Interviewer: The target is a bacterial glyoxalase/bleomycin resistance protein/dioxygenase: MDSSIFQNVDCVSFYVDDLDNGISFYSNALGLRLLWRADYSCGLGMCDAITEVVLVNEHNPQVNFKVESVKSALEVFLDAGGKLEYGPFDIDIGKCAVVVDKWGNRFCMLDMSKGQYTVDVNGNVTGVK

The starting design is a 65-residue minibinder: SPRGAMSLRELGLSAARVQIRDALERGEPPSEDEFEELARFYESLGVTYEQFLDVYEEVYRALAQ

Co-folded model of the target and the binder:
């Protein structure tokens, strides 16, 4: 169990046509807590769950797994017969890679080697620390 | 606290921002041909040309301060 390259399901994402309307539906009506927002997406939380619901204005739903290190996790994934589709590349909080397994399941792995997003009192992303 | 959850397009935008910032900080802005190559690559991640151009201008402006 503690030898898994995947630590958590970091998020699942869903399409919304309008981010503010999506937040109104999921937060105001359904009670999820707005954790952060960026220009094209936002993250919503549930109680003590680590996994976020991410709302995005694009029809490219995906699952992100948190790993300890993208470099190490990718080596294991490729050695097991997976494929790298994009990356690895640097992002603001660390590294990420888009991968595909041998059945065609596409997902992201990411690490937070550079820090975590900071937010203001309204949930707006203000930087990385 | 905030997490790194992002769509593929948002991951692409974050990656583009880092790449452009690193290049400009080194005094090595992409040439016109290099810019077009980068734009095509980020388009494969769901980032439109207009969005990529917006990222470039954002980073350029931020570094000019």
């Amino acid at each position: 169990m503690d030898s898994s390259i995947f630590q958590n399901v970091d998020c699942v994402s869903f399409y919304v046509d309008d981010l503010d309307n999506g937040i109104s539906f999921y937060s105001n009506a359904l009670g999820l807590r707005l954790l952060w927002r960026a220009d094209y997406s936002c993250g919503l939380g549930m109680c003590d769950a680590i996994t976020e619901v991410v709302l995005v204005n694009e029809h490219n739903p995906q699952v992100n797994f948190k790993v300890e290190s993208v470099k190490s996790a990718l080596e294991v994934f490729l050695d097991a017969g997976g494929k790298l589709e994009y990356g690895p590349f640097d992002i603001d909080i660390g590294k990420c890679a888009v991968v595909v397994d041998k059945w065609g399941n596409r997902f992201c792995m990411l690490d937070m080697s550079k820090g975590q997003y900071t937010v203001d009192v309204n949930g707006n992303v203000t930087g990385v620390k | 606290s905030p997490r790194g959850a992002m769509s593929l397009r948002e991951l692409g935008l974050s990656a583009a921002r880092v790449q452009i910032r690193d290049a400009l900080e080194r005094g090595e802005p992409p040439s016109e041909d290099e810019f077009e190559e980068l734009a095509r690559f980020y388009e494969s991640l769901g980032v439109t040309y207009e969005q990529f151009l917006d990222v470039y201008e954002e980073v350029y402006r931020a570094l000019a301060q």

Designer: Every structure and binding effect here is a computed prediction rather than a laboratory measurement.

Interviewer: The first mutant puts G4S in a binder loop and S44P in helix 2. The start has no reliable pose to show old contacts. Should these replacements be avoided?

Designer: No, they boost predicted binding and are carried forward. S4 hydrogen-bonds to target D10 and touches target M112, while P44 rests against target Y86. The added hydroxyl, the proline ring or both may help seat the binder.

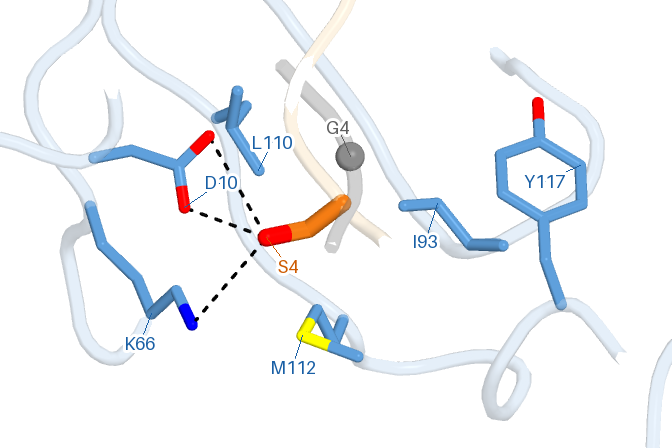
G4S near target D10 and M112, with the old residue gray, the new one orange and target residues blue. Dashes in these pictures mark polar contacts in a single prediction; the description keeps to bonds found in a majority of the models.

Interviewer: Binder P2 touches target Q116, and P44 meets target Y86. Would I regret ordering P2E with P44S?

Designer: Probably; predicted binding gets worse, and the pose becomes uncertain. Removing the proline from that aromatic ring may contribute, though the new charge at position 2 could too.

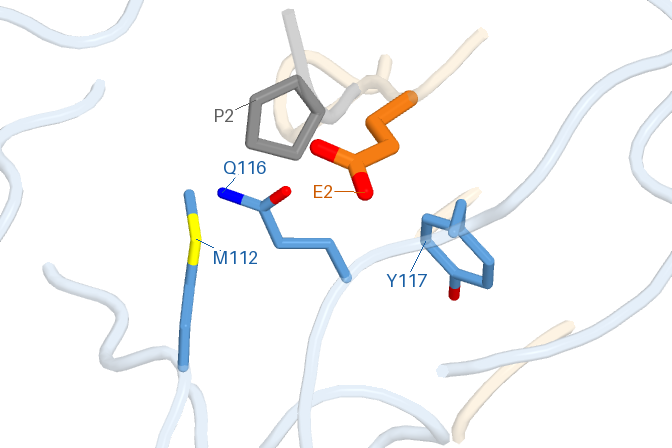
P2E beside target M112, Q116 and Y117.

Interviewer: In binder helix 1, E10 hydrogen-bonds to target S41, and V18 lies against target D90, I91 and D92. Does E10R with V18K bind less or more avidly than the best design so far?

Designer: Far less avidly, by prediction, with no dependable pose. Arginine cannot accept a hydrogen bond as glutamate does, and lysine may fit poorly despite the nearby acids.

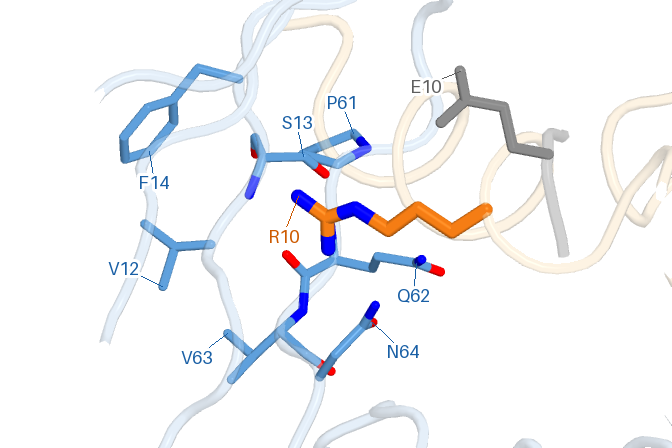
E10R overlaid on the earlier design's pose, with target F14, Q62 and N64.

Interviewer: Next come E10L, V18D and L45M. The old residues contact target S41, the target's D90 to D92 loop, and target Y86 and F89, respectively. Should these be avoided?

Designer: Yes, predicted binding drops sharply and no clear pose emerges. Leucine cannot make glutamate's hydrogen bond, and aspartate may be repelled by that acidic loop.

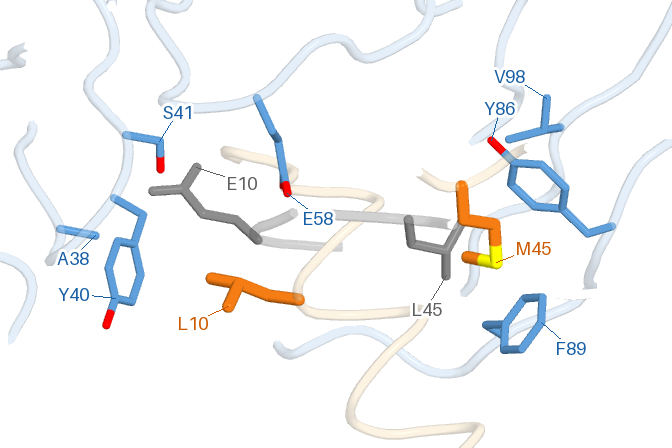
L45M and E10L with target S41, Y86 and F89.

Interviewer: Binder S7, in the loop, touches target V56. Would I regret S7H together with E10V, which replaces the partner of target S41?

Designer: Probably; modelled binding gets much worse, with the placement unresolved. Histidine may be too bulky for serine's spot, and valine offers no polar group.

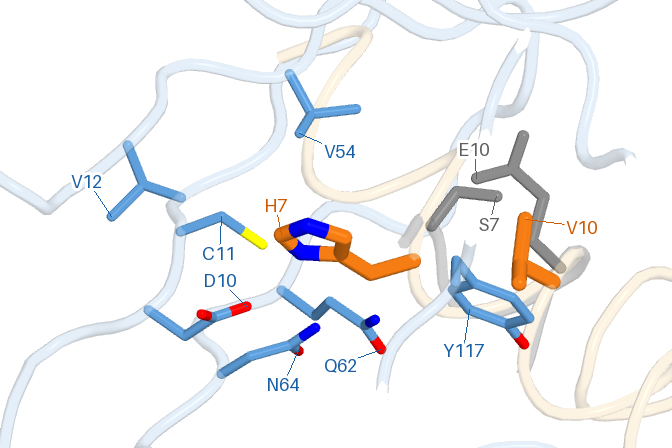
S7H and E10V overlaid on the earlier design's pose, with target V54, Q62 and N64.

Interviewer: P2I and E10D change the binder residues facing target Q116 and S41. Does this mutant bind less or more avidly?

Designer: Less avidly, in the prediction. Both contacts survive, and binder R9 and Q51 even gain contact with target Y40, so the contacts don't explain the decline.

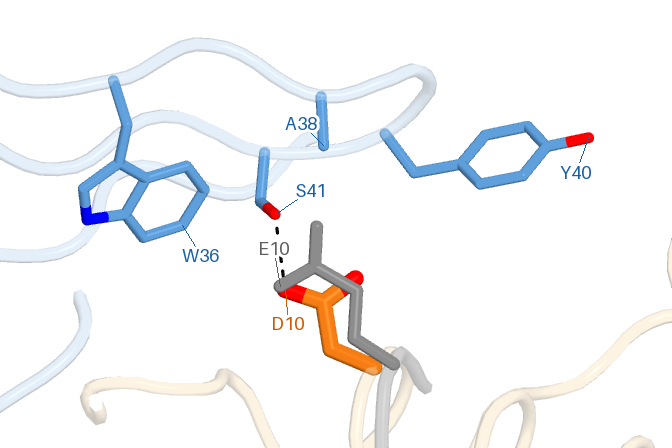
E10D among target W36, A38, Y40 and S41.

Interviewer: Binder S4 bonds to target D10, as does the backbone of A5, which also touches target C11 and E52. Binder L11 sits against target C96 and C108. Should S4Q, A5S and L11Q be avoided?

Designer: Yes, computed binding drops, leaving no trustworthy pose. Making positions 5 and 11 polar plausibly spoils their fit against the fairly nonpolar cysteines.

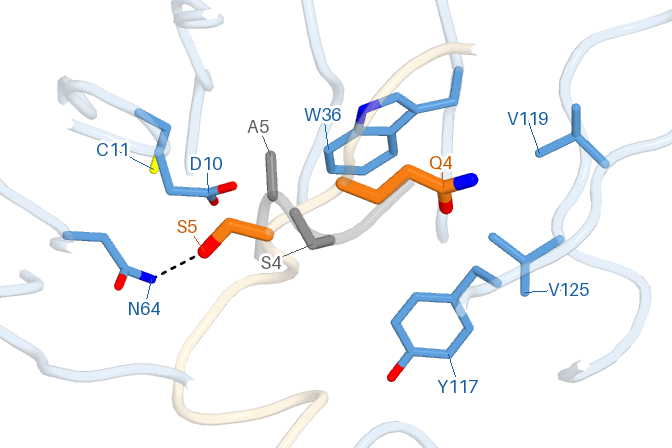
S4Q and A5S with target D10, C11 and W36.

Interviewer: Binder S14 touches target I91 and hydrogen-bonds to the backbone and side chain of target D92, which also forms a salt bridge with binder R21. Would I regret S14E with R21K?

Designer: Probably; binding is predicted to weaken, and the pose is unclear. Lysine keeps the positive charge, so I suspect the glutamate, which brings an acid up to an acid.

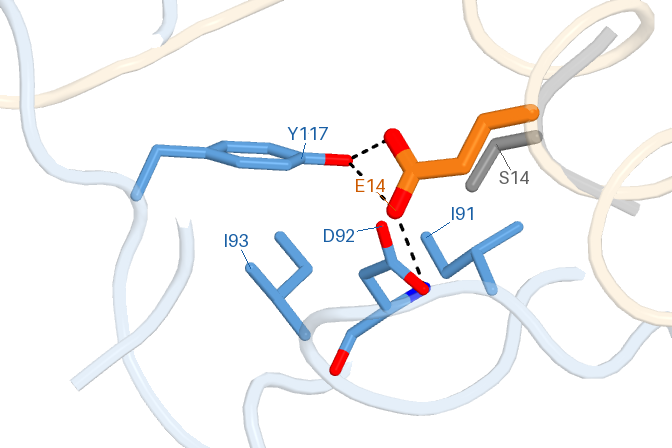
S14E beside target I91, D92, I93 and Y117.

Interviewer: A5I enlarges the binder residue against target C11 and E52, and E10I replaces the one bonded to target S41. Is binding less or more avid?

Designer: Much less avid, as modelled, and without a settled pose. A branched side chain may crowd alanine's space, compounding the loss of glutamate's hydrogen bond.

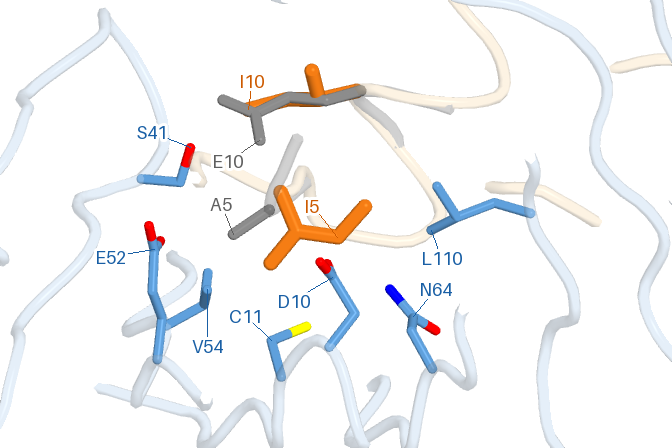
A5I and E10I with target C11, S41 and E52.

Interviewer: Binder R9 holds target E58 through a salt bridge and a backbone hydrogen bond, next to E10's bond with target S41. Should R9H with E10S be avoided?

Designer: Yes, expected binding falls steeply, and new contacts cannot be assigned. Both replacements are polar, but they may lack the reach and charge these partners need.

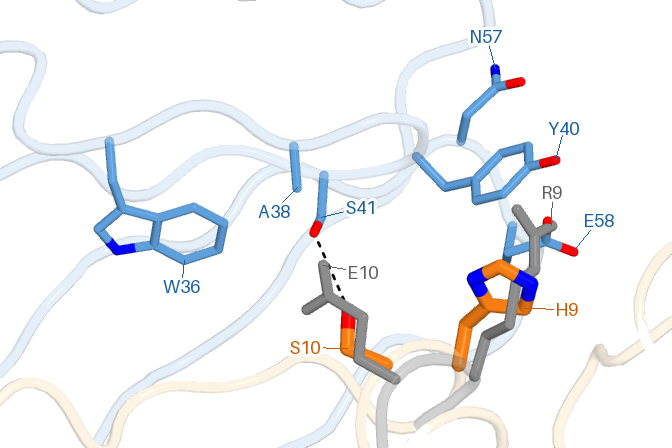
R9H and E10S near target Y40, S41 and E58.

Interviewer: Would I regret S7L with V18Y? The serine touches target V56, and the valine lies on the loop around target I91.

Designer: Probably; predicted binding is far worse, with no convincing pose. Both side chains grow, so crowding is a reasonable guess. Extra hydrophobic surface helps only where it fits.

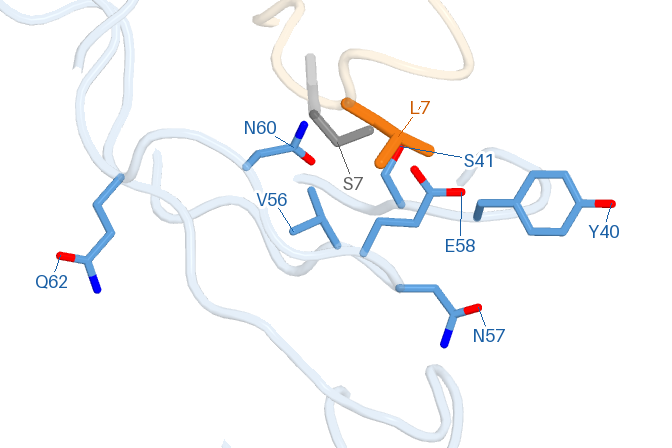
S7L with target V56, N60 and Q62.

Interviewer: S4H, E10I and S14R replace the binder's hydrogen-bond partners for target D10, S41 and D92. Does that bind less or more avidly?

Designer: Far less avidly, the prediction says, and the placement is uncertain. Arginine might seem suited to aspartate, but it probably cannot reproduce serine's close bonding, and the other replacements may share the blame.

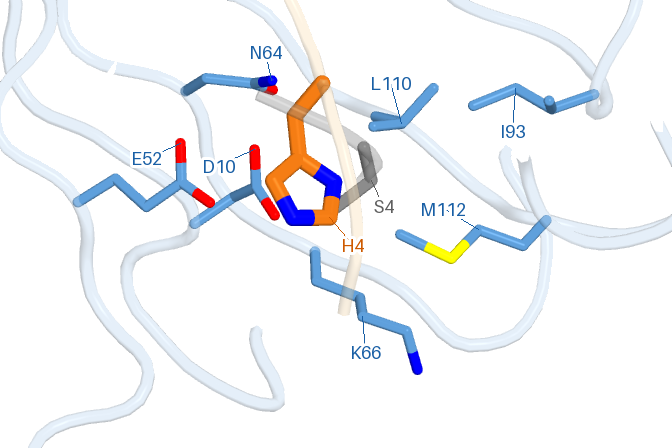
S4H near target D10, K66 and M112.

Interviewer: Binder L11 meets target C96 and C108, and R17 forms a salt bridge with target D92. Should L11V with R17M be avoided?

Designer: Yes, modelled binding drops and the pose is no longer reliable. Valine may fall short of the cysteines, while methionine has no charge for the salt bridge.

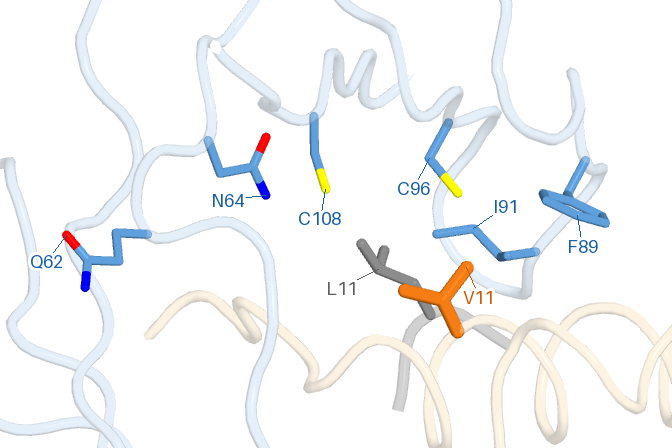
L11V with target F89, I91, C96 and C108.

Interviewer: Binder R3 lies against target W36, V119 and V125, L11 against those cysteines, and A15 against target F89. Would I regret ordering R3G, L11F and A15R?

Designer: Probably; computed binding gets much worse, with no definite pose. Glycine strips away the strand's side-chain packing at position 3, and the larger residues may push helix 1 off the target.

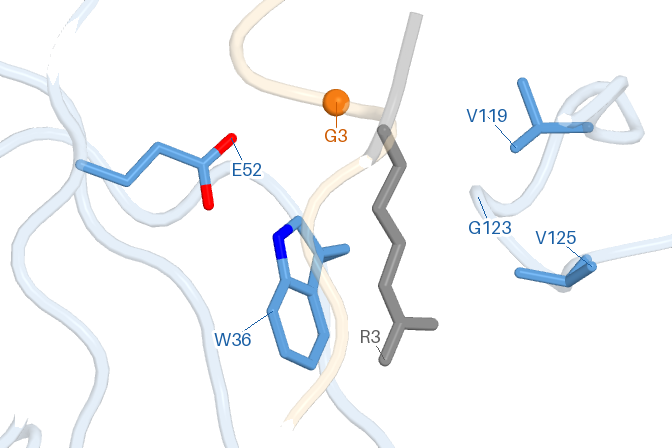
R3G with target W36, V119 and V125.

Interviewer: R3Q, S14L and A15N alter the binder's contacts with target W36, D92 and F89, respectively. Is binding less or more avid?

Designer: Much less avid, by prediction, and the arrangement is unresolved. Losing serine's hydroxyl may be costly, and asparagine may suit an aromatic neighbour less than alanine does.

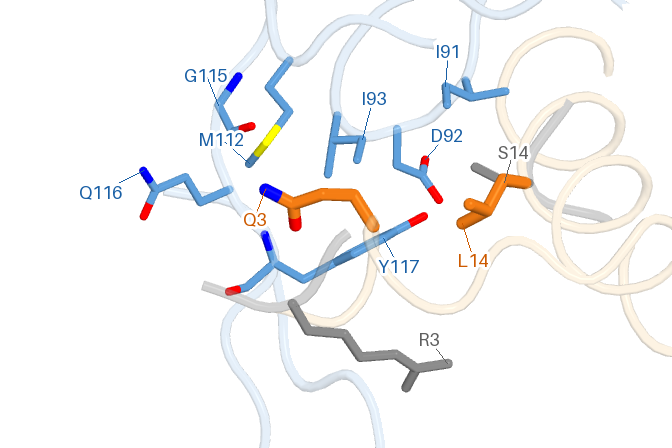
R3Q and S14L overlaid on the earlier design's pose, with target D92, Q116 and Y117.

Interviewer: Binder P2 touches target Q116, while L13 and Y49 make no lasting target contact. Should P2L, L13E and Y49R be avoided?

Designer: No, they greatly boost predicted binding, making this the best design so far. L2 reaches target Q116 and T118, and binder S1 pairs its backbone with target V119. E13 hydrogen-bonds to target Y40, which binder R9 now touches, while R49 stays unengaged. Removing proline may let the strand pair better, but no replacement is tested alone.

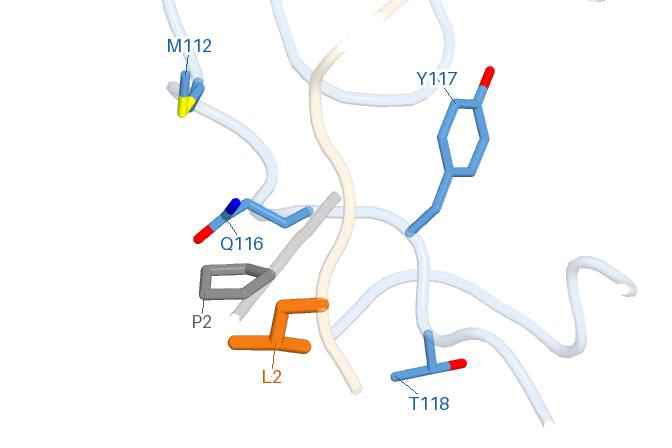
P2L beside target Q116, Y117 and T118.

Interviewer: Would I regret L2P, E13K and R26A? Binder L2 touches target Q116 and T118, E13 bonds to target Y40, and R26 has no regular partner.

Designer: Probably; predicted binding gets worse. P2 keeps only target Q116, and neither K13 nor A26 engages. Backbone bonds from binder S1 and R3 to target V119 and Y117 disappear, consistent with proline disturbing the strand, though losing E13 may also matter.

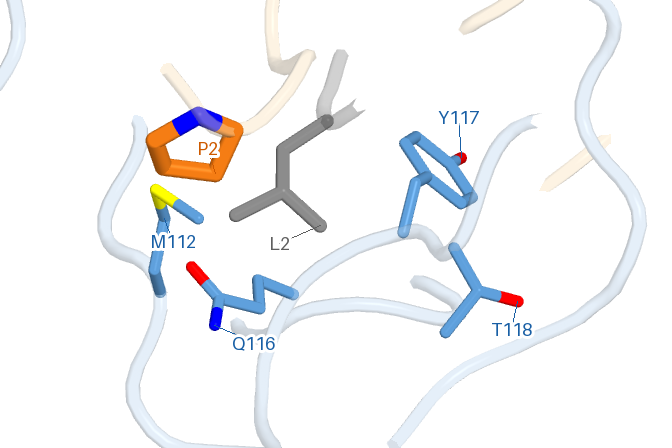
L2P beside target Q116, Y117 and T118.

Interviewer: Binder F41, in helix 2, touches target F89, whereas binder E32 and E58 have no persistent contacts. Does the mutant with E32P, F41T and E58R bind less or more avidly?

Designer: More avidly, as predicted, so all are kept. T41 only grazes target F89, P32 and R58 remain unengaged, and binder R9 loses its backbone bond to target E58. These contacts don't account for the gain.

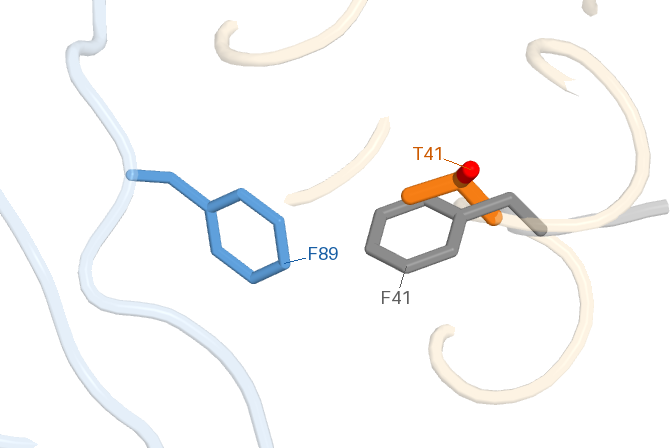
F41T beside target F89.

Interviewer: Binder L2 touches target Q116 and T118. M6 lies against target I93 and Y117, its backbone bonded to target N64, and L8 meets target N60 and Q62. Should L2Y, M6R and L8H be avoided?

Designer: Yes, modelled binding drops heavily, with no credible pose. Putting a charge into methionine's largely nonpolar surroundings may be costly, and the new rings may fit poorly.

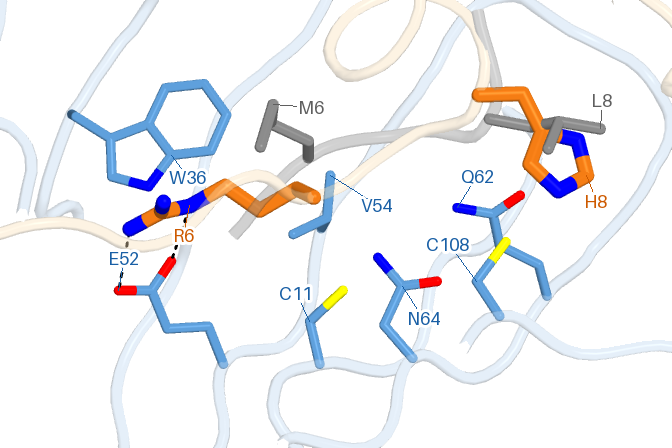
M6R and L8H with target W36, Q62 and N64.

Interviewer: Which design is best overall?

Designer: The one carrying P2L, G4S, L13E, E32P, F41T, S44P, Y49R and E58R, predicted to bind far better than the start through a confidently modelled interface: SLRSAMSLRELGESAARVQIRDALERGEPPSPDEFEELARTYEPLGVTREQFLDVYERVYRALAQ

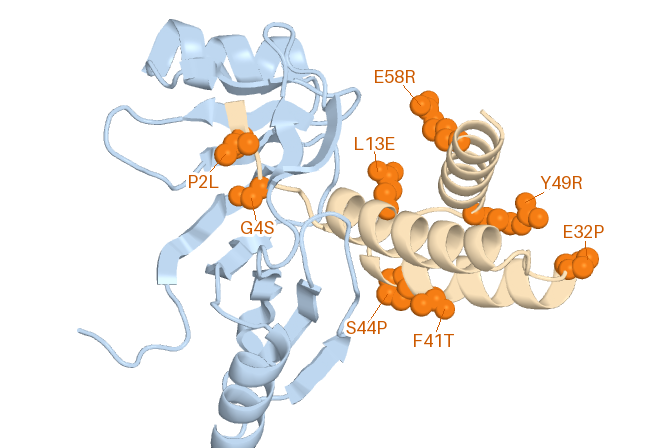
The final complex, with the target pale blue, the binder pale orange and side chains that differ from the start as orange spheres.

Interviewer: What does this target want from a binder?

Designer: Replacements come in groups, so individual preferences are inferences. The predictions favor an opening strand paired with target Y117 and V119, with leucine at binder position 2 and arginine's long side chain at 3. In the binder loop, they favor small S4, A5 and S7 around nonpolar M6, with S4 bonding to target D10.

In binder helix 1, they favor nonpolar L8, L11, A15 and V18 at their present sizes, R9 for target E58, and E10 for target S41. Target D92 is best met by a small hydroxyl at binder position 14 and a positive charge at 17. From helix 2, binder Y42, P44 and L45 cover the aromatic patch of target Y86 and F89.

The predictions argue against proline at position 2, extra bulk at the small positions, and charges at nonpolar contacts. They also favor leaving binder E10 alone, since every mutant replacing it fares worse, even the one with aspartate.